The target was a SAV-6107-like HEPN domain-containing protein from Streptomyces.

Target sequence: MSGVGTQPDGAALASVTVRAAAAWFLDQRTLPRHGTVRAFEDGFRRTLGELIPRVEQLAAASPADDVPAKVARDALVEARRRLGQVEAAGLPGEVERVRRIAKSVLALCGHYDVLVRPRARAGVSPSGAEGEGAP

Starting minibinder: MEFLEPLLLYAYERGNTDYESMRAFLRRFARRYGVSDEELREMEEFLARNKDISFDEEEIRRMVEEEERRRR

Folding the sequences together gives this model.
């Protein structure tokens, strides 16, 4: 019975399409219509609702002085601030608000990827070279 | 299937109103932004189920609602 947890932490598969949609939205130079902007916002908010707690858990499980975890916690603060911003009066302001949310989607995807992967800890393991065995 | 509705709404805004133009848009999106072949296949299968209609905003929303019911 080798696998008690059924949630392996392989790659950050937090949806290749989610990252693609966020990057695409940030690349657009033409303002989409209001209804389309709202549909993207709804998707990004659902994504952050799933991603924030996962990144939080990974950061909390890291050592207190772990730099990637500190950076991730700053990104979590920013993501929550952006989710709380009030709607703008017009389409350009709404697009900018949703672009900020899309930036947080990409940022937290990146932080998730870093935190979920095994890392060599700086200075903790005396022989940090993994390929010690060659000669 | 996430983001399929907003992507199709945008493609419609750019003048894509039939199956082939929507499919071409989604394939360009996937190629440029790294969508997996599996995810792209799912999007194309969704489009194929509706290939004989004109894609306007109302039809796109209806198609997505129907697909959500289908997956339940």
């Amino acid at each position: 019975m080798s696998g008690v947890g059924t949630q392996p932490d392989g790659a950050a598969l937090a949806s290749v399409t989610v990252r693609a949609a966020a990057a695409w939205f940030l690349d657009q130079r033409t303002l989409p219509r209001h209804g389309t902007v709202r549909a993207f916002e709804d998707g990004f908010r659902r994504t952050l609702g799933e991603l924030i707690p996962r990144v939080e858990q990974l950061a909390a499980a890291s050592p207190a002085d772990d730099v990637p975890a500190k950076v991730a916690r700053d990104a979590l603060v920013e993501a929550r601030r952006r989710l709380g911003q009030v709607e703008a009066a017009g389409l350009p302001g709404e697009v900018e608000r949703v672009r900020r949310i899309a930036k947080s989607v990409l940022a937290l995807c990146g932080h998730y990827d870093v935190l979920v992967r095994p890392r060599a800890r700086a200075g903790v393991s005396p022989s940090g070279a993994e390929g010690e065995g060659a000669p | 299937m996430e983001f399929l509705e907003p992507l199709l709404l945008y493609a419609y805004e750019r003048g894509n109103t039939d199956y082939e133009s929507m499919r071409a848009f989604l394939r360009r999106f996937a190629r440029r932004y790294g969508v997996s072949d599996e995810e792209l296949r799912e999007m194309e299968e969704f489009l194929a189920r509706n290939k004989d209609i004109s894609f306007d905003e109302e039809e796109i929303r209806r198609m997505v609602e129907e697909e959500e019911r289908r997956r339940r």

All structures here were computed, and the effect of each sequence change was judged from those predictions rather than measured.

## Step 1: positions 3 and 13

Binder phenylalanine 3 was changed to asparagine, and glutamate 13 to valine. Phe3, in the N-terminal loop, had nestled among target Val18, Ala21, Phe40, Gly43 and Phe44. Glu13, in helix 1, had hydrogen-bonded to target Thr36 and the backbone of Arg33.

The replacements were predicted to weaken binding greatly, leaving the starting design as the incumbent, or best so far. No reliable complex emerged. Asparagine probably suited the hydrophobic pocket poorly, and valine's side chain cannot form hydrogen bonds.

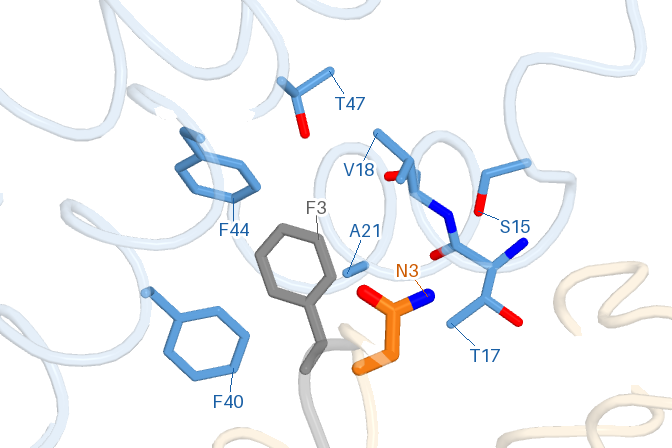
Phenylalanine 3 to asparagine, laid onto the incumbent's pose near target Val18, Ala21, Phe40 and Phe44, with the old side chain gray, the new one orange and target residues blue. Dashes in these pictures mark polar contacts in a single prediction; a bond that most other predictions lack is treated as absent in the text.

## Step 2: positions 29 and 34

Binder phenylalanine 29 became aspartate, and glycine 34 became leucine. Phe29, in helix 2, had covered target Ala20, Ala21 and Trp24, while Gly34, in a loop, had grazed target Val16.

Modelled association was strongly disfavored relative to the incumbent, and the variant could not be placed with confidence. Burying a charge against nonpolar residues is costly, and losing glycine may also have strained the loop.

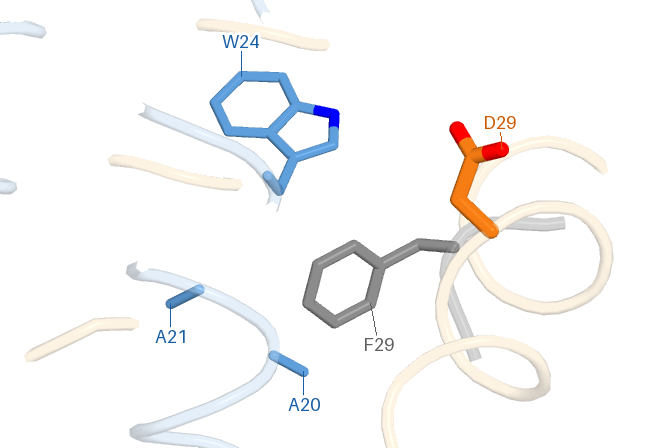
Phenylalanine 29 to aspartate, laid onto the incumbent's pose beside target Ala20, Ala21 and Trp24.

## Step 3: positions 2 and 39

Binder glutamate 2 became isoleucine, and glutamate 39 became methionine. Glu2 had brushed target Thr17, Val18 and Thr47. Glu39, in helix 3, had hydrogen-bonded to target Thr17.

The computed result was a loss in binding against the incumbent. Ile2 reached target Gly43, but Met39 only skimmed Thr17. The new nonpolar contact may not have repaid the missing hydrogen bond.

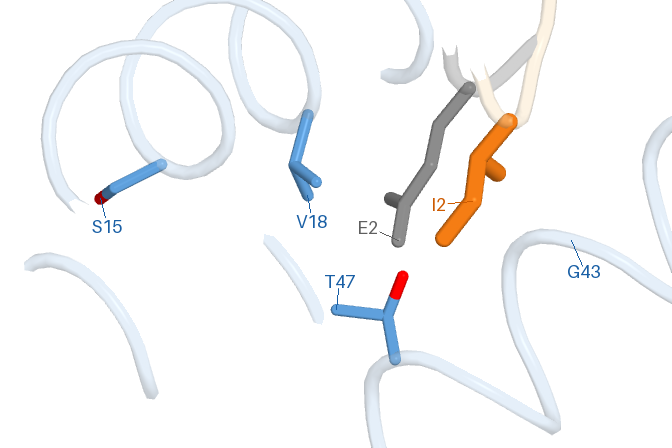
Glutamate 2 to isoleucine, with target Val18, Gly43 and Thr47.

## Step 4: positions 3 and 17

Binder phenylalanine 3, the pocket residue, became glutamine. Binder threonine 17, a loop residue without lasting target contact, became aspartate.

The pair was predicted to make a much poorer binder than the incumbent. Gln3 retained the pocket contacts except for target Phe40, and Asp17 stayed clear of the target. As with asparagine, a polar amide in nonpolar surroundings was a likely liability.

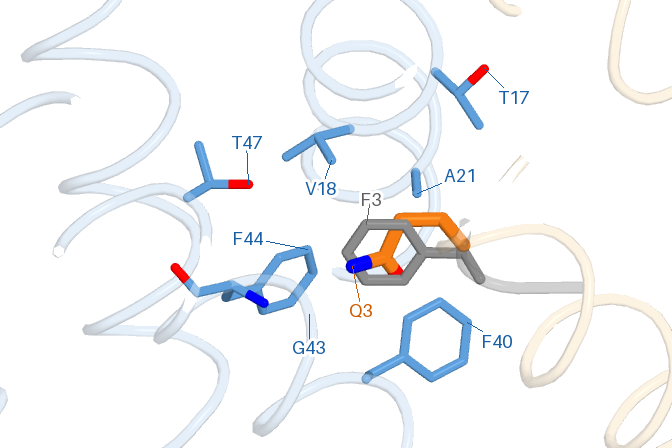
Phenylalanine 3 to glutamine, among target Val18, Ala21, Phe40 and Phe44.

## Step 5: positions 13 and 32

Binder glutamate 13 became aspartate, and arginine 32 became alanine. Glu13 had bonded to target Thr36 and the Arg33 backbone, while Arg32, in helix 2, had lightly touched target Asp27.

These replacements weakened predicted binding. Asp13 kept the Thr36 bond and formed a salt bridge with Arg33, but lost the backbone bond. Ala32 made no sustained contact. The shorter acid may have fitted less well, or the positive charge near Asp27 may have been missed.

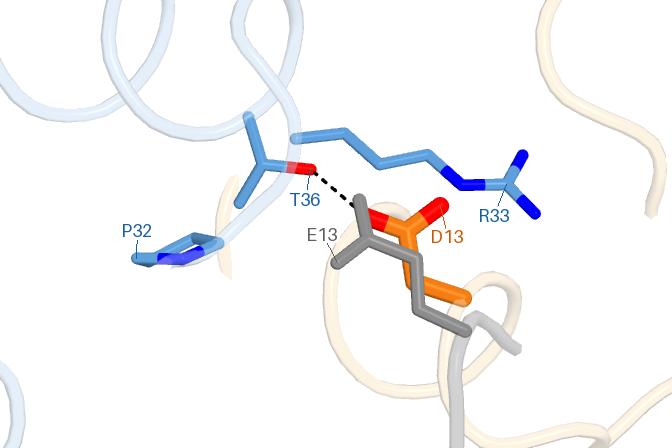
Glutamate 13 to aspartate, beside target Pro32, Arg33 and Thr36.

## Step 6: positions 9 and 43

Binder leucine 9 became histidine, and methionine 43 became isoleucine. Leu9, in helix 1, had rested on target Thr36, and Met43, in helix 3, had grazed target Thr17.

Computed association was far less favorable than the incumbent's. Neither new residue held a target contact. Binder Arg32 gained a salt bridge to target Asp27, but binder Glu13 lost its bond to the target backbone, suggesting that helix 1 sat less snugly.

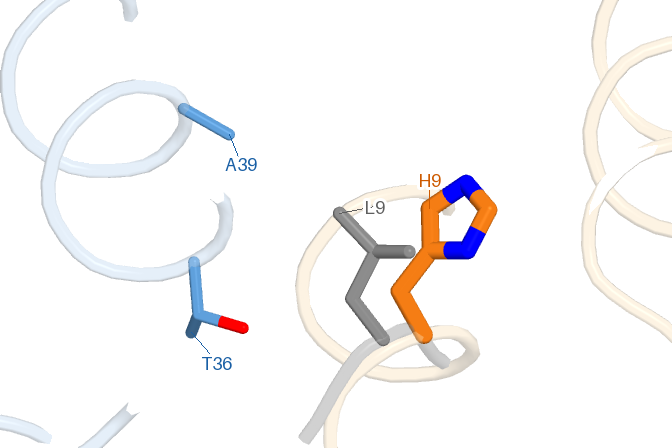
Leucine 9 to histidine, near target Thr36 and Ala39.

## Step 7: positions 3 and 5

Binder phenylalanine 3, in the pocket, became methionine. Glutamate 5, on helix 1 and without regular target contact, became alanine.

Predicted binding showed a loss against the incumbent. Met3 touched the same five target residues as Phe3, and Ala5 remained out of contact, so the contacts did not explain the decline.

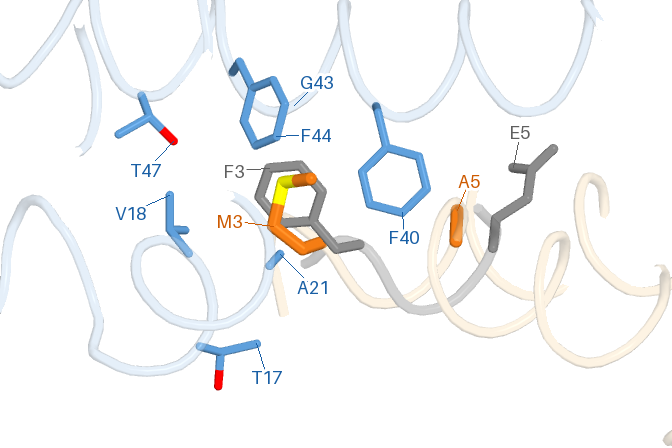
Phenylalanine 3 to methionine and glutamate 5 to alanine, with target Val18, Ala21, Phe40 and Phe44.

## Step 8: positions 3 and 46

Binder phenylalanine 3 again became methionine, this time with phenylalanine 46 changed to valine. Phe3 had filled the pocket, whereas Phe46, in helix 3, had not engaged the target.

The variant was predicted to be a better binder and became the incumbent, carrying both replacements forward. Met3 kept the pocket contacts and added target Thr17, while Val46 stayed off the interface. Binder Glu13 gained contact with target Pro32, and binder Glu39 a hydrogen bond to target Ser15. The smaller Val46 may have let the helices settle differently. Given step 7, methionine alone could not be credited.

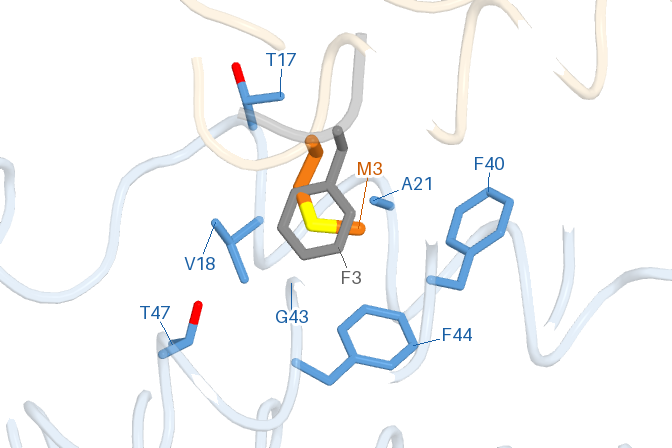
Phenylalanine 3 to methionine, among target Thr17, Val18, Ala21, Phe40 and Phe44.

## Step 9: positions 6 and 9

Binder proline 6 became alanine, and leucine 9 became valine. Along helix 1, Pro6 had lain against target Ala39 and Phe40, and Leu9 near target Thr36.

The replacements weakened modelled binding. Ala6 kept proline's partners, Val9 touched Thr36 and Ala39, and binder Glu68 gained a salt bridge to target Arg46. However, binder Tyr10 lost its hydrogen bond to target Gln28, and binder Phe29 and Tyr33 lost contact with target Ala21 and Ala23, respectively. The smaller side chains may have shifted the whole binding face.

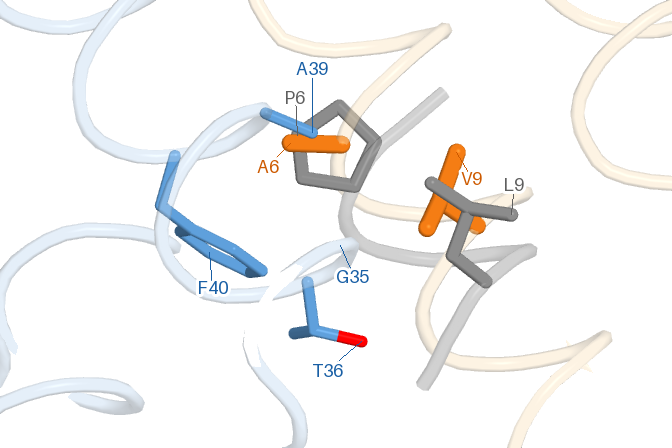
Proline 6 to alanine and leucine 9 to valine, facing target Thr36, Ala39 and Phe40.

## Step 10: positions 10 and 39

Binder tyrosine 10 became phenylalanine, and glutamate 39 became leucine. Tyr10, in helix 1, had leaned on target Trp24 and hydrogen-bonded to Gln28. Glu39 had bonded to target Ser15, Thr17 and the backbone of Val16 and Thr17.

Predicted association was disfavored relative to the incumbent. Phe10 touched target Trp24, Gln28, Pro32 and Thr36, and Leu39 rested on Thr17. Both positions lost their hydrogen bonds, which the added packing apparently did not offset.

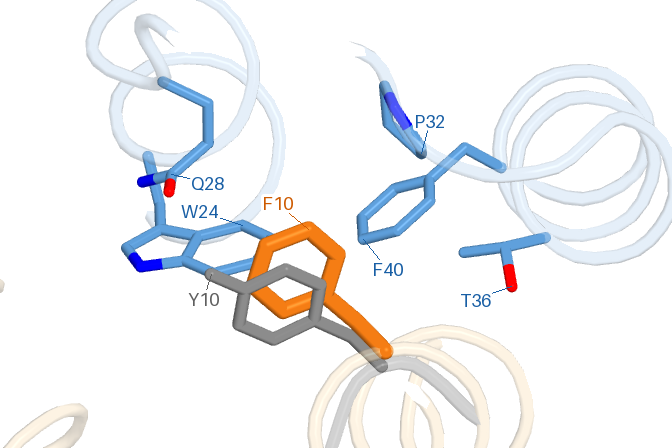
Tyrosine 10 to phenylalanine, with target Trp24, Gln28, Pro32 and Thr36.

## Step 11: positions 2 and 6

Binder glutamate 2 became alanine, and proline 6 became glycine. Glu2 had contacted target Val18, and Pro6 target Ala39 and Phe40.

The result was a predicted loss in binding. Both new residues made only glancing contacts, although the salt bridge from binder Glu68 to target Arg46 reappeared. Glycine removed nonpolar surface and probably loosened the start of helix 1.

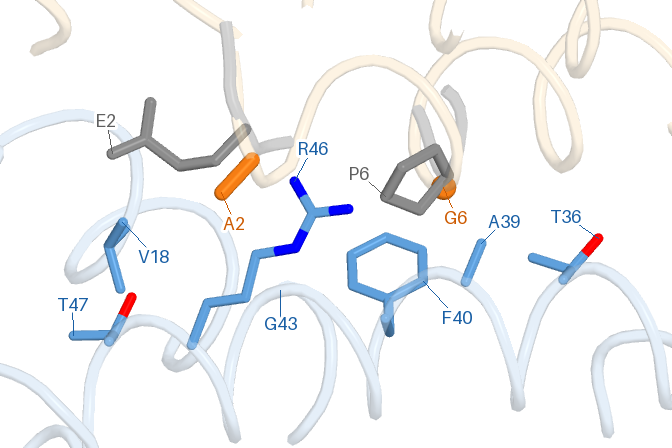
Glutamate 2 to alanine and proline 6 to glycine, near target Val18, Ala39 and Phe40.

## Step 12: positions 12 and 36

Binder tyrosine 12 became serine, and serine 36 became proline. Tyr12, in helix 1, had brushed target Arg33. Ser36, in the loop before helix 3, had brushed target Val16.

The pair was predicted to make a better binder, and both replacements entered the new incumbent. Ser12 had no lasting contact and binder Glu39 lost its bond to target Ser15, but Pro36 settled against Val16. Proline may have supplied both nonpolar contact and loop rigidity, though its share was not isolated.

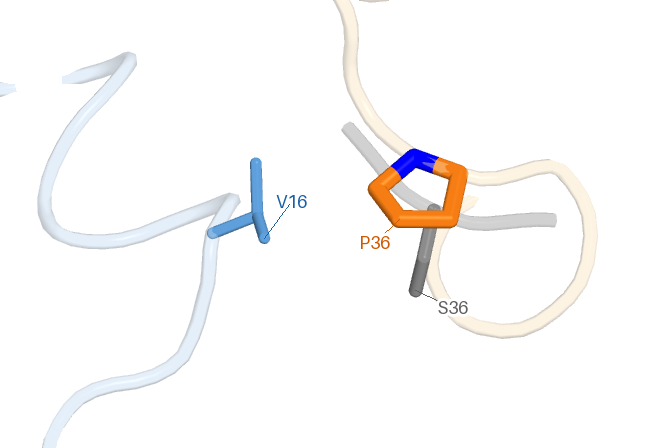
Serine 36 to proline, beside target Val16.

## Step 13: positions 10 and 39

Binder tyrosine 10 became phenylalanine, and glutamate 39 became asparagine. Tyr10 had engaged target Trp24 and Gln28, and Glu39 had hydrogen-bonded to target Val16 and Thr17.

These replacements left predicted binding about as it was, and the incumbent stayed. Phe10 spread over the same residues as in step 10, binder Leu7 and Phe25 gained contact with target Trp24, and Asn39 only skimmed Thr17. The lost hydrogen bonds therefore seemed dispensable here. Polar asparagine may have suited position 39 better than leucine, but the backgrounds also differed.

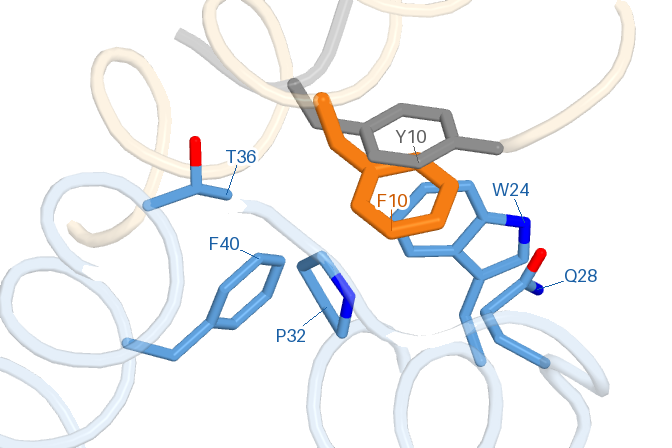
Tyrosine 10 to phenylalanine, near target Trp24, Gln28, Pro32 and Thr36.

## Step 14: positions 13 and 39

Binder glutamate 13 became aspartate, and glutamate 39 became glycine. Glu13 had engaged target Pro32, Arg33 and Thr36, and Glu39 target Val16 and Thr17.

Modelled association was less favorable than the incumbent's. Asp13 kept both hydrogen bonds and added a salt bridge to Arg33, but lost Pro32. Gly39 only grazed target Leu13, and binder Met43 left target Thr17. Glycine may have destabilized helix 3, although Asp13 had also featured in the decline at step 5.

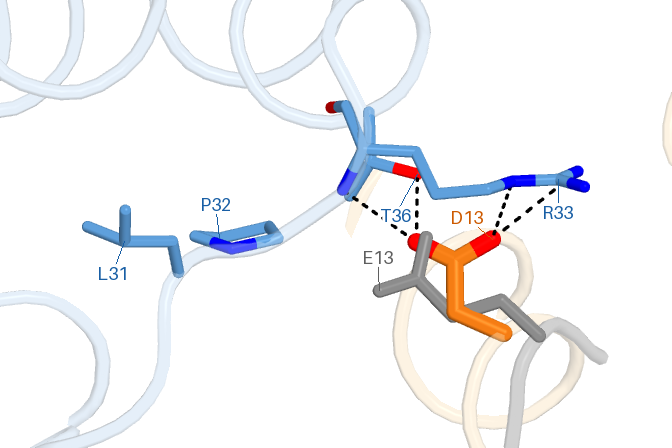
Glutamate 13 to aspartate, with target Pro32, Arg33 and Thr36.

## Step 15: positions 10 and 29

Binder tyrosine 10 became serine, and phenylalanine 29 became glutamine. Both rings had pressed against target Trp24, with Tyr10 also bonding to Gln28 and Phe29 covering Ala20 and Ala21.

The computed result was a large loss in binding, with no dependable arrangement of the two chains. Removing both rings probably stripped Trp24 of much of its nonpolar cover.

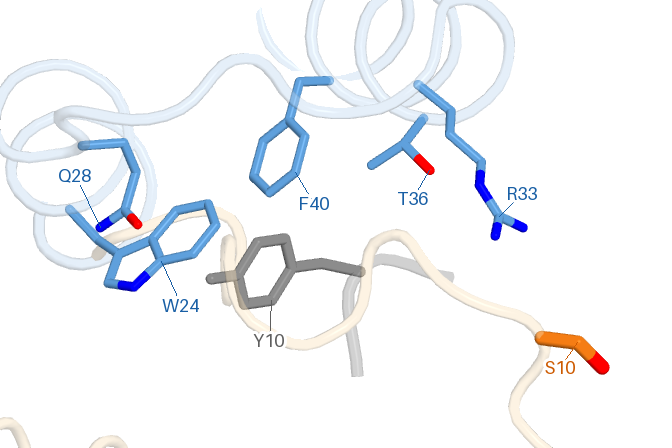
Tyrosine 10 to serine, laid onto the incumbent's pose near target Trp24 and Gln28.

## Step 16: positions 3 and 14

Binder methionine 3, in the pocket, reverted to phenylalanine. Arginine 14, in helix 1 and without stable target contact, became glutamine.

The variant was predicted to bind about as well as the incumbent and was not adopted. Phe3 made the same pocket contacts, and Gln14 hydrogen-bonded to target Gln28 and Thr30. Binder Glu39 lost its bonds to the target backbone, so gains and losses may have cancelled.

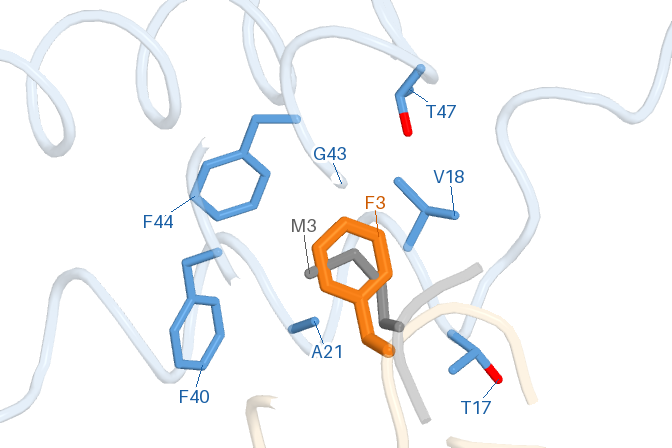
Methionine 3 to phenylalanine, among target Val18, Ala21, Phe40 and Phe44.

## Step 17: positions 32 and 36

Binder arginine 32 became aspartate, and proline 36 became threonine. Arg32 had lightly touched target Asp27, and Pro36 had rested on target Val16.

Predicted binding was essentially unchanged, so the incumbent remained. Asp32 stayed out of contact, and Thr36 of the binder preserved the contact with Val16. This suggested that proline was not essential, and that the missing arginine was the less likely culprit in step 5.

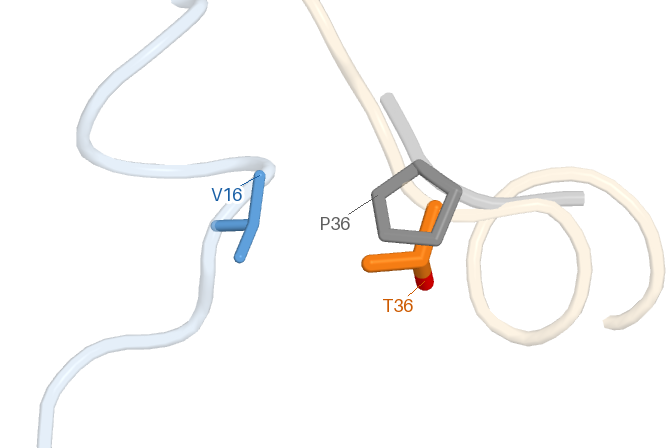
Proline 36 to threonine, beside target Val16.

## Step 18: positions 7 and 9

Binder leucine 7 became threonine, and leucine 9 became phenylalanine. In helix 1, Leu7 had lain against target Phe40, while Leu9 had skimmed target Gly35, Thr36 and Ala39.

Computed association was strongly disfavored relative to the incumbent, and no trustworthy complex formed. Threonine offered less nonpolar surface and favors helices less, while phenylalanine may have crowded the target helix.

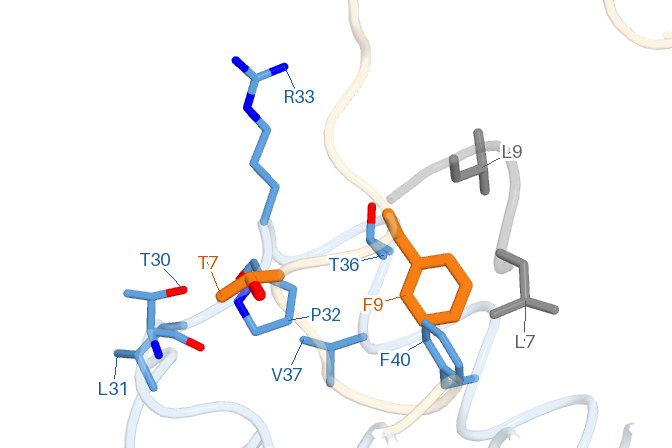
Leucine 9 to phenylalanine and leucine 7 to threonine, laid onto the incumbent's pose near target Pro32, Thr36 and Phe40.

## Step 19: positions 3 and 42

Binder methionine 3, in the pocket, again became phenylalanine. Glutamate 42, in helix 3 and without persistent target contact, became alanine.

Predicted binding showed a loss against the incumbent. Phe3 kept the pocket contacts and Ala42 stayed off the interface, but binder Glu2 lost target Val18 and binder Glu39 lost target Val16. As in step 16, phenylalanine coincided with poorer seating of Glu39, though the responsible replacement remained uncertain.

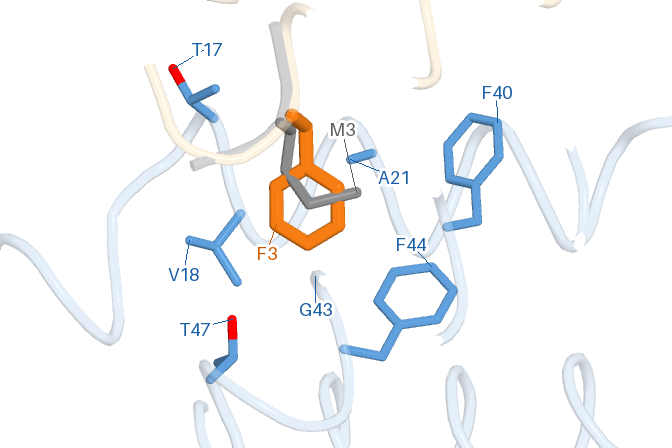
Methionine 3 to phenylalanine, with target Thr17, Val18, Ala21, Phe40 and Phe44.

## What the predictions favored

The best design came from step 12 and carried Met3, Ser12, Pro36 and Val46. Its interface was modelled with confidence, and it was predicted to bind far better than the starting design.

Final minibinder: MEMLEPLLLYASERGNTDYESMRAFLRRFARRYGVPDEELREMEEVLARNKDISFDEEEIRRMVEEEERRRR

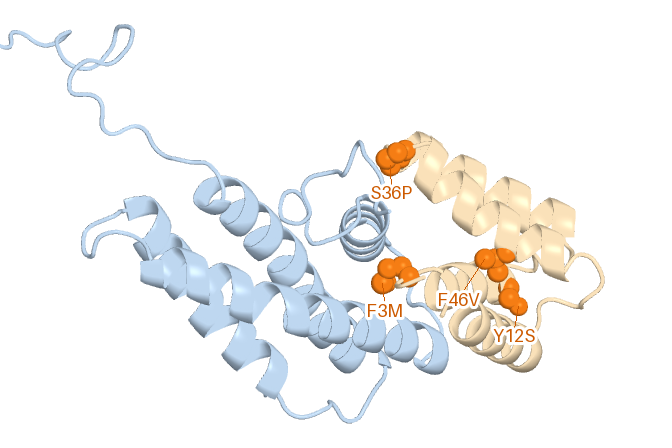
The final complex, with the target pale blue, the binder pale orange and the side chains that differ from the start as orange spheres.

Because replacements came in pairs, preferences at single positions remained inferences. The predictions favored a hydrophobic center: methionine or phenylalanine at binder position 3 for the pocket of target Val18, Ala21, Phe40, Gly43 and Phe44, with binder Pro6 and Leu7 against target Phe40 and leucine kept at position 9. Aromatic rings at binder positions 10, 29 and 33 surrounded target Trp24, and the never-varied Tyr33 also hydrogen-bonded to target Asp27.

At the edges, the predictions favored glutamate at binder position 13, reaching target Pro32, Arg33 and Thr36. They accepted proline or threonine at position 36 against target Val16, and a polar residue, glutamate or asparagine, at position 39 near target Thr17.

They disfavored variants with polar residues at binder positions 3, 7 or 29, glycine within the helices, or hydrophobic residues at position 39. New salt bridges repeatedly appeared in designs predicted to bind less well, so they were no substitute for a well-seated nonpolar center.